The target is a bacterial purine nucleoside phosphorylase.

Target sequence: MREKVLISACLAGINCKFNGENNLLGRGVLDEISKRYHLLFVCPEVFGGLSTPREPAEMKGGFVVTKTAKDVSENFKFGAEICLKIAKLNGCKKAILKARSPSCGSGQIYDGSFSKKLIFGDGIAAKLLKENGILVFSEDEIGRLDV

Starting minibinder sequence: MELSEEEAEQNREWARELREKLERKRREAESSSSSPSSYYAARNYEILYEIVKHWLEQDVRPYLALLGL

The two are predicted to dock like this:
Amino acid sequence: MREKVLISACLAGINCKFNGENNLLGRGVLDEISKRYHLLFVCPEVFGGLSTPREPAEMKGGFVVTKTAKDVSENFKFGAEICLKIAKLNGCKKAILKARSPSCGSGQIYDGSFSKKLIFGDGIAAKLLKENGILVFSEDEIGRLDV
Amino acid sequence: MELSEEEAEQNREWARELREKLERKRREAESSSSSPSSYYAARNYEILYEIVKHWLEQDVRPYLALLGL
């Protein structure tokens, strides 16, 4: 049986980005990881009730805010909890999450200035999953999934 | 997978019913004289369906409940 792994739905080609586009993995990469893993698609922002399209958001001072300073932290938290529950129901030990996202980013996120400046930190969903013992990999780290 | 053929067929039926429900909600949102925000909510029902249909290899009932569907 293939190990069950969460994946950000936008990496699998679902048009759930803030701008209504996707972040489909490079040619053949999704097919290769699908042969090794049973991928469970998730989108914490959509699960949290945010529209598509929507304003971009960044982490600022422990909150998630849009460019117009709307606080969307509760939407992000609710969606993250759904992702965790899906992971627990399926015994997931790993997640492939979109890099630098205020929800899915792991290790680096944007600093809340909307100027493409990175800081150390985790997005809301990535942090929650890590706190619950789930290993988080970005699309740039797919070669390390088997470790 | 652990899913029997009967369970798999039942999941396909639930997904079909979910798609019909989401399509009705989408059409209702599109036909309203409301702002572009109504249309955006309609788009999310499409996205939720696209995500859920990829879960059909297993029992989806607990997941639909988590999404309030």

All structures and effects on binding here are computed predictions, plausible but not measured.

## Mutant 1: N44I and L48W

Which direction does binding move with N44I and L48W in the binder's second helix?

Result: Downward, by prediction, so the starting design stays.

The binder's N44 hydrogen-bonds to a target loop at L50 and T52, while its L48 rests against the target's V46 and F47. An isoleucine side chain cannot make those bonds, and tryptophan may be too bulky for leucine's place. Either could explain why the mutant cannot be placed reliably on the target.

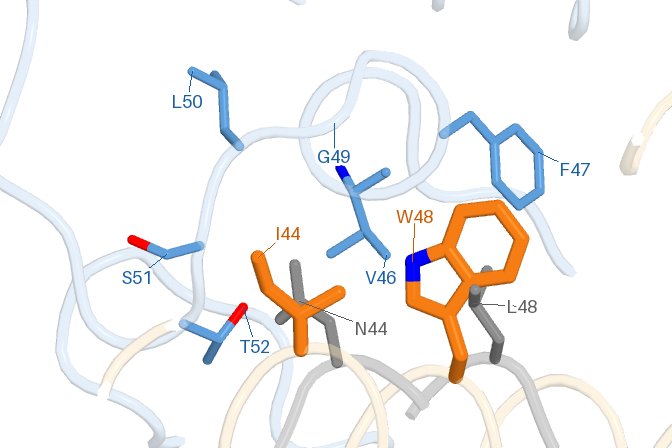
N44I and L48W overlaid on the earlier pose near target V46, F47, L50 and T52, with old side chains gray, new ones orange and target residues blue. Throughout, dashed lines are the polar contacts of just the one model drawn; the description keeps to bonds found in a majority of the models.

## Mutant 2: E50F and E57T

What happens to binding when the binder carries E50F and E57T?

Result: Binding is predicted to deteriorate, and both mutations are dropped.

In the starting design, E50 lies against the target's I14, and E57 forms a salt bridge with the target's R2. The mutant removes both negative charges and puts a large ring at position 50. It has no dependable binding position, leaving the cause unclear.

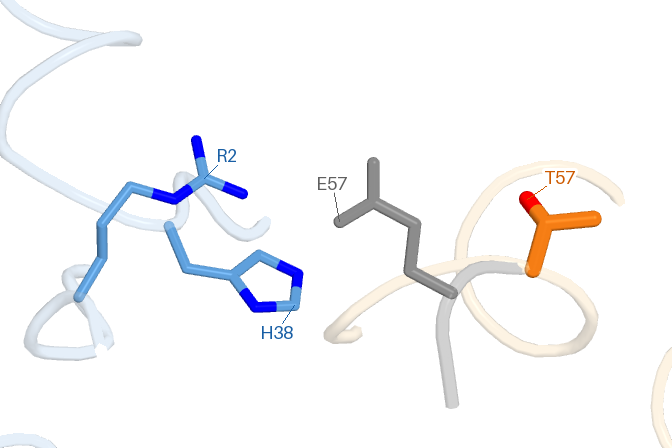
E57T overlaid on the earlier pose, beside target R2 and H38.

## Mutant 3: H54F and W55L

Do H54F and W55L leave the binder's affinity intact?

Result: No, predicted affinity drops.

Both original residues meet F41 on a target strand: H54 leans on it, and W55 hydrogen-bonds to its backbone while touching target F47 and I86. Leucine has neither tryptophan's broad ring nor its NH donor. That may be why no convincing complex emerges, though H54F could contribute.

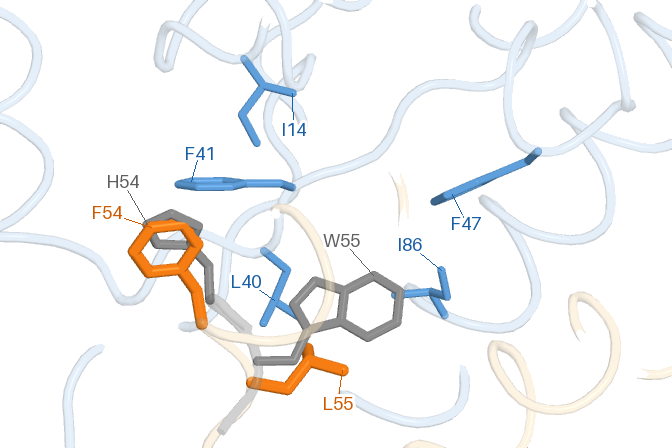
W55L and H54F with target F41, F47 and I86.

## Mutant 4: W55M and Q58H

Which way does binding move with W55M and Q58H?

Result: The prediction points downward.

Methionine keeps binder position 55 hydrophobic but cannot donate a hydrogen bond to the backbone of target F41. Histidine, meanwhile, may not reproduce the bonds from the binder's Q58 to target K4 and N90. Both explanations are tentative, because the mutant's placement is uncertain.

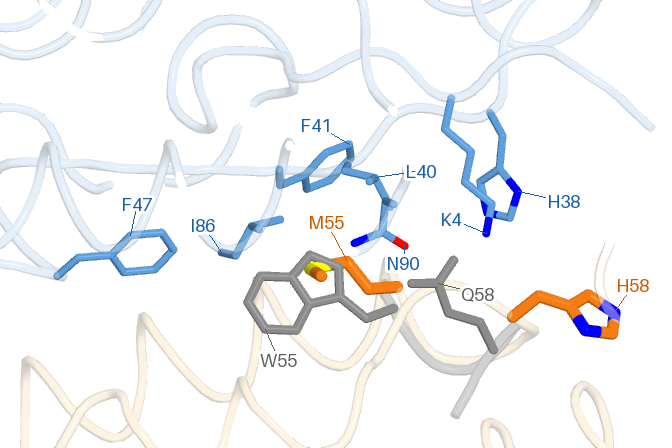
W55M and Q58H with target K4, F41, F47 and N90.

## Mutant 5: I47L and I51W

How does binding respond when the binder carries I47L and I51W?

Result: Modelled binding weakens.

The binder's I47 fits against target C16, V46 and T52, and its I51 nestles among target A9, F41 and F47. The mutant finds no clear fit. Tryptophan plausibly overfills the hydrophobic space around position 51, although leucine's different branching at 47 may also matter.

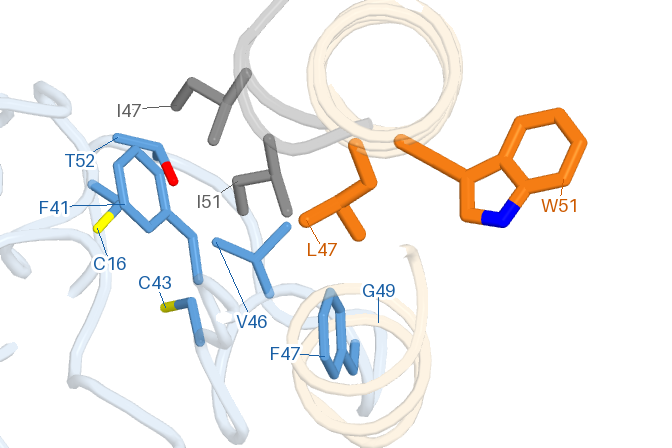
I51W and I47L overlaid on the earlier pose, among target C16, F41, V46 and F47.

## Mutant 6: E2H and E57D

Do E2H and E57D leave affinity intact?

Result: Yes, predicted affinity is about the same. With no clear gain, the starting design remains the best design so far.

The binder's E2 only grazes target M1, and H2 has no lasting contact. Shortening E57 to aspartate loses the salt bridge to target R2. That bridge therefore looks dispensable, as charge pairs exposed to water often are.

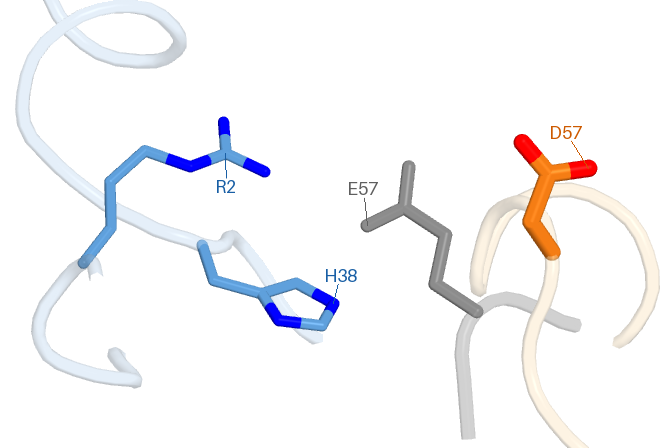
E57D beside target R2 and H38.

## Mutant 7: I47Q and L67F

In which direction do I47Q and L67F take binding?

Result: Downward, according to the prediction.

Glutamine brings a polar amide to where the binder's I47 meets target C16, V46 and T52, and burying it without a partner could be costly. In the binder's tail loop, phenylalanine enlarges L67, which touches target F47 and I82. No reliable complex is available to separate the effects.

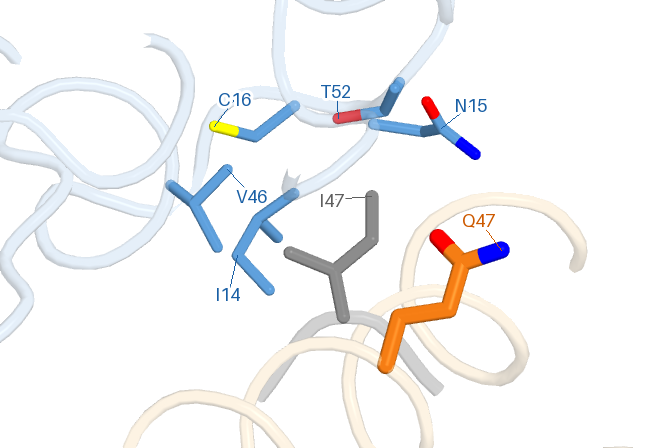
I47Q overlaid on the earlier pose, near target C16, V46 and T52.

## Mutant 8: L48V and H54N

What happens to binding with L48V and H54N in the binder?

Result: Binding is expected to deteriorate.

Both side chains shrink. Valine may fall short of target V46 and F47, which L48 reaches, and asparagine lacks the ring that H54 sets against target F41. Neither newcomer is a strong helix former, which may also help explain the mutant's uncertain placement.

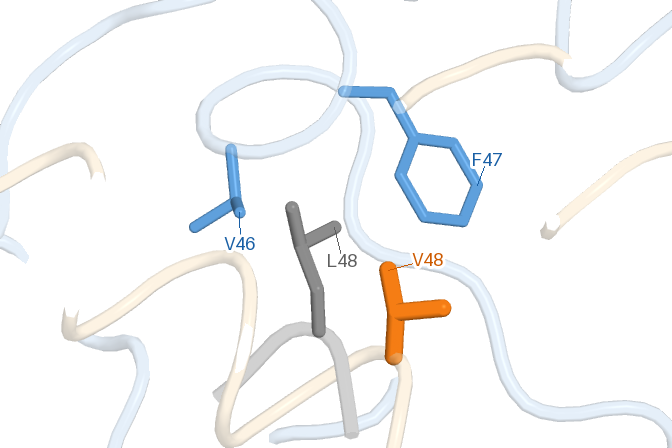
L48V overlaid on the earlier pose, next to target V46 and F47.

## Mutant 9: N44L and H54I

Is affinity preserved with N44L and H54I?

Result: No, computed affinity drops, and the starting design still stands.

Leucine is close to asparagine in size but cannot make N44's hydrogen bonds to target L50 and T52. H54I removes the ring beside target F41, and the mutant has no trustworthy pose. Both hydrophobic replacements of N44 fare poorly, suggesting that its amide matters, although neither is tested alone.

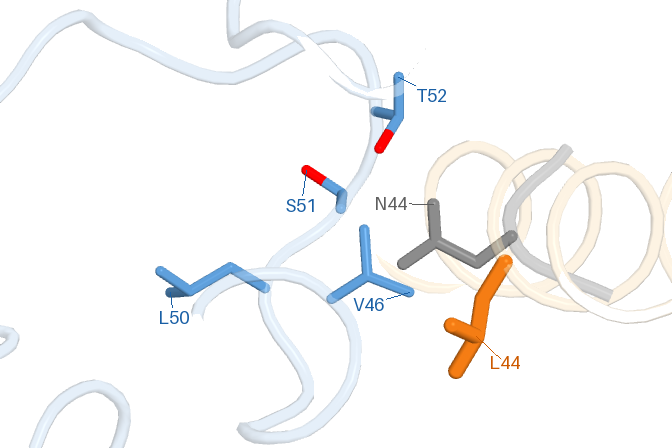
N44L overlaid on the earlier pose, by target V46, L50, S51 and T52.

## Mutant 10: R19L and L66I

Which direction does binding move with R19L and L66I?

Result: Upward, by a large predicted margin. This becomes the best design so far, and both mutations carry forward.

The local contacts do not explain the gain. Position 19, in the binder's first helix, has no steady hold on the target before or after. In the tail, L66 lies against target K85, whereas I66 merely brushes target F78.

The whole binder shifts, however. Its E2, V60 and R61 gain contacts with target M1, L40 and L89, respectively. Its Q58 and Y63 lose their hydrogen bonds to target K4 and N90, and its L67 leaves target F47. A better-seated tail may be the benefit, but neither mutation can take sole credit.

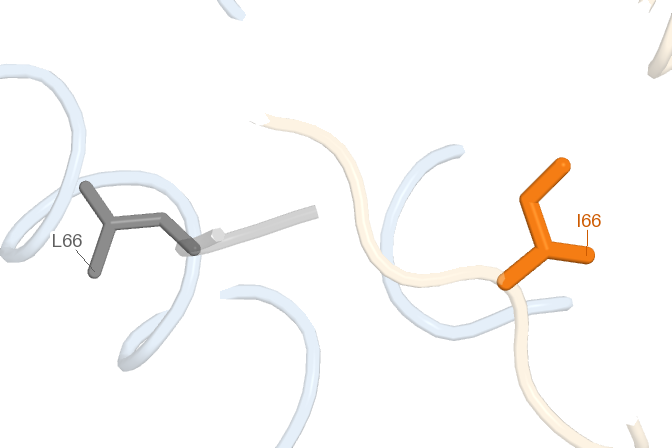
L66I with the old binder overlaid on the new pose, and no target residue near enough to draw.

## Mutant 11: I47L and Q58M

What happens to binding when I47L and Q58M are added?

Result: Predicted binding deteriorates sharply, so neither is kept.

L47 touches the same target residues as I47: C16, V46 and T52. Q58, which now hydrogen-bonds to target H38, becomes a methionine resting on target L40. The binder shifts, and its Y40, V60 and R61 lose their respective contacts with target P53, L89's neighbourhood included: Y40 leaves P53, V60 leaves L40 and R61 leaves L89. These wider losses may outweigh the local packing.

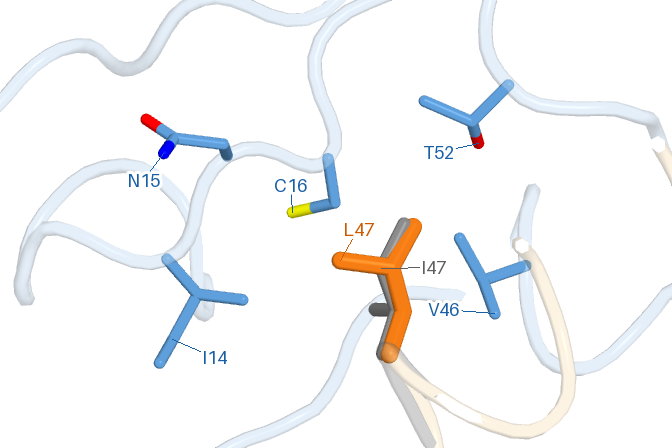
I47L among target C16, V46 and T52.

## Mutant 12: Y40T and H54G

Do Y40T and H54G leave the binder's affinity intact?

Result: No, modelled affinity drops steeply.

The binder's Y40 covers target S51 and P53, and aromatic rings often pair well with proline. Threonine offers much less surface. Glycine removes the side chain facing target F41 and may loosen the binder's helix. With both rings gone, no convincing complex forms.

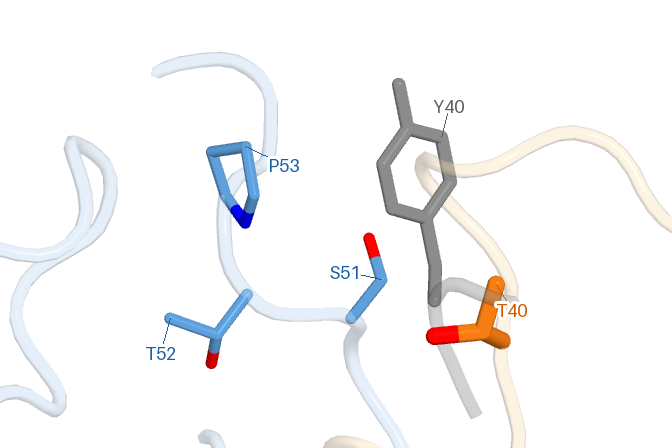
Y40T overlaid on the earlier pose, beside target S51, T52 and P53.

## Mutant 13: I51A and I66F

Which way does binding move with I51A and I66F?

Result: Far downward in the prediction.

Alanine probably leaves a gap where the binder's I51 meets target A9, F41 and F47. Phenylalanine adds bulk at a tail position that only skims target F78, and might rearrange that loop. The mutant cannot be positioned with confidence, so either mutation could be responsible.

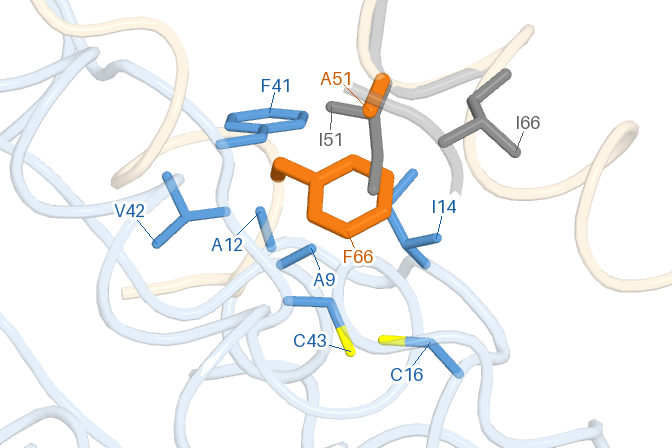
I66F and I51A overlaid on the earlier pose, with target A9, I14, C16 and F41.

## Mutant 14: V60P and Y63T

How does binding fare when the binder carries V60P and Y63T?

Result: It is expected to be much weaker.

In the binder's tail, V60 sits against target L40, and Y63 spreads across I82, K85 and L89 of a target helix. Proline restricts the backbone, and threonine is probably too short to span that surface. The mutant settles into no reliable position.

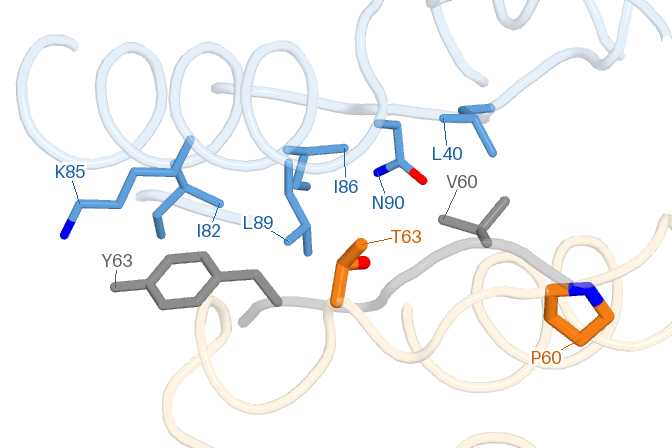
Y63T and V60P with target L40, I82, K85 and L89.

## Mutant 15: R61T and Y63H

Does affinity hold up with R61T and Y63H?

Result: No, predicted affinity drops, and mutant 10 remains the best design so far.

T61 retains R61's contact with target L89 and its backbone hydrogen bond to target N90. H63 still meets target I82 and K85 but trades L89 for I86. Elsewhere, gains such as a backbone bond from binder D59 to target K4 come with losses, including binder L64 against target F47. Reduced hydrophobic coverage may tip the balance, though the contacts are inconclusive.

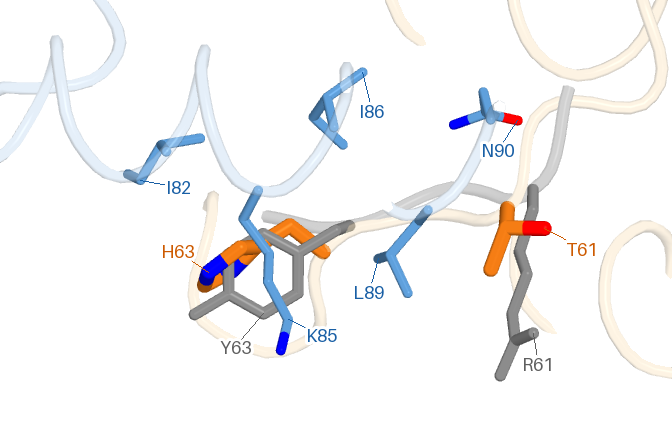
Y63H and R61T with target I82, K85, I86, L89 and N90.

## Mutant 16: E50Q and A65P

Which direction does binding move with E50Q and A65P?

Result: Upward, by prediction. Both mutations join the best design so far.

Q50 keeps E50's contact with target I14 while shedding a charge, which may suit that hydrophobic neighbour. A65 touches target F78 and I82, and P65 retains only I82. Added contacts therefore do not explain the gain. Proline may stiffen the tail in a useful shape, but its effect cannot be separated from that of E50Q.

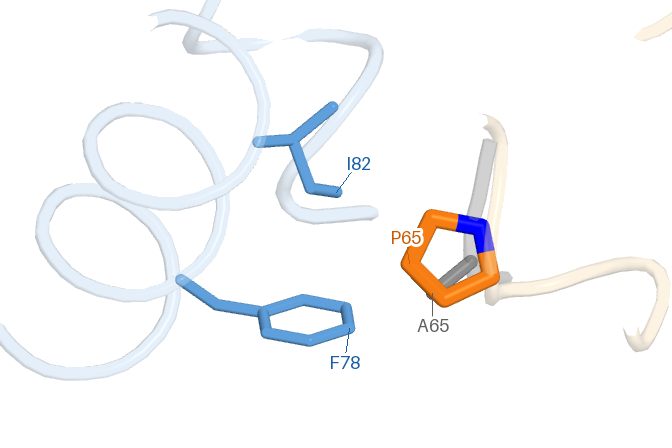
A65P beside target F78 and I82.

## Mutant 17: Q58V and P62A

What happens to binding when the binder carries Q58V and P62A?

Result: Computed binding deteriorates greatly, and neither mutation is kept.

Valine loses Q58's hydrogen bond to target H38 and makes only glancing contact with the target's strands. P62 just reaches target L89, while A62 has no persistent contact. The missing bond, a floppier tail or both could account for the decline.

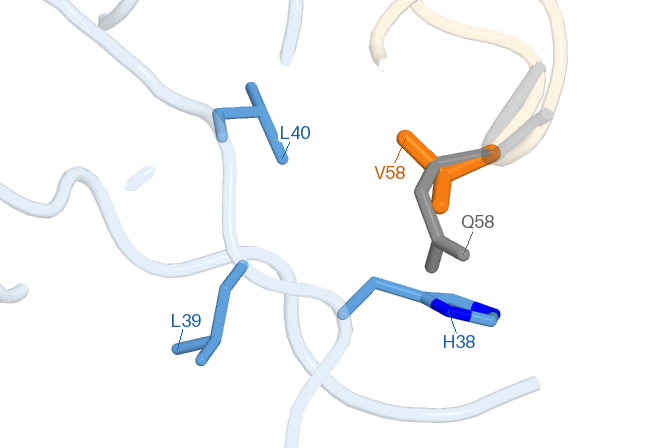
Q58V near target H38, L39 and L40.

## Mutant 18: W55N and L64I

Do W55N and L64I leave affinity intact?

Result: No, predicted affinity falls a long way, so both are discarded.

N55 preserves the hydrogen bond to the backbone of target F41 and touches target L40 and F41, but gives up tryptophan's contacts with F47 and I86. L64I also lets go of target F47. The binder's I66 picks up F47 and its Q58 reaches L40, while its Y63 leaves target I82. Keeping the hydrogen bond is apparently not enough when the packing around it changes.

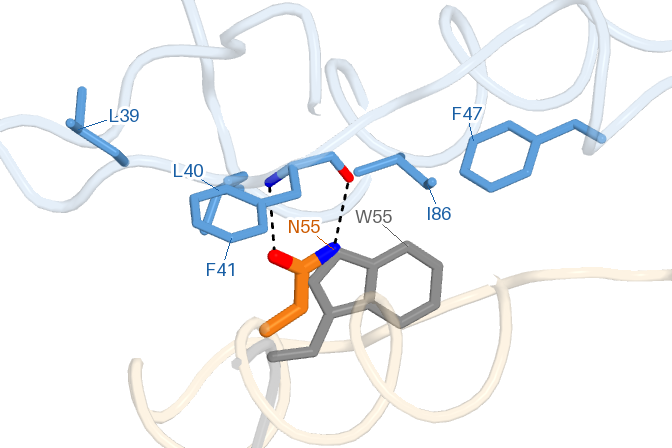
W55N with target L40, F41, F47 and I86.

## What this target wants

The best design overall is mutant 16, which carries R19L, E50Q, A65P and L66I and is predicted to bind far better than the start.

Final sequence: MELSEEEAEQNREWARELLEKLERKRREAESSSSSPSSYYAARNYEILYQIVKHWLEQDVRPYLPILGL

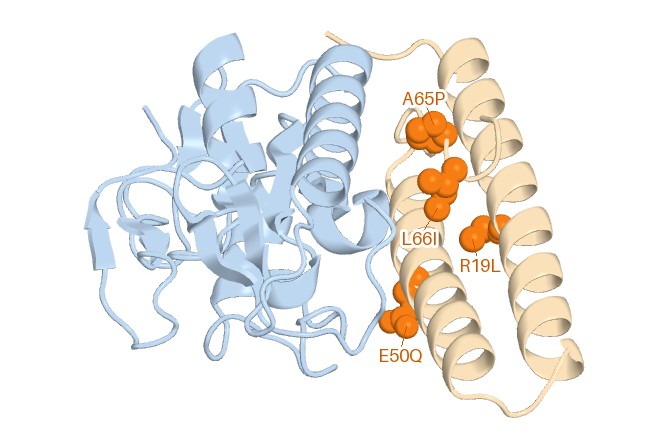
The final complex, with the target pale blue, the binder pale orange and side chains that differ from the start as orange spheres.

Because the mutations come in pairs, preferences at single positions are inferences. The predictions favor a binder helix with closely fitted hydrophobic residues, I47, L48, I51 and W55, over the target patch around F41, V46 and F47. Rings at binder positions 40 and 54 cover target P53 and F41. Hydrogen bonds run from binder R43, N44 and W55 to the target's backbone, and from binder Q58 to target H38. Neutral glutamine appears to suit position 50, while the salt bridge from position 57 seems optional.

In the binder's tail, the predictions favor hydrophobic V60 and L64 against target L40 and F47, with R61, aromatic Y63 and P65 along the target helix from I82 to N90. They also favor binder L19 and I66 together, despite little direct contact. They argue against replacing the amides at binder positions 44 and 58 with hydrophobic groups, shrinking the rings at 40, 54, 55 and 63, or changing side-chain size and shape at 47, 48 and 51.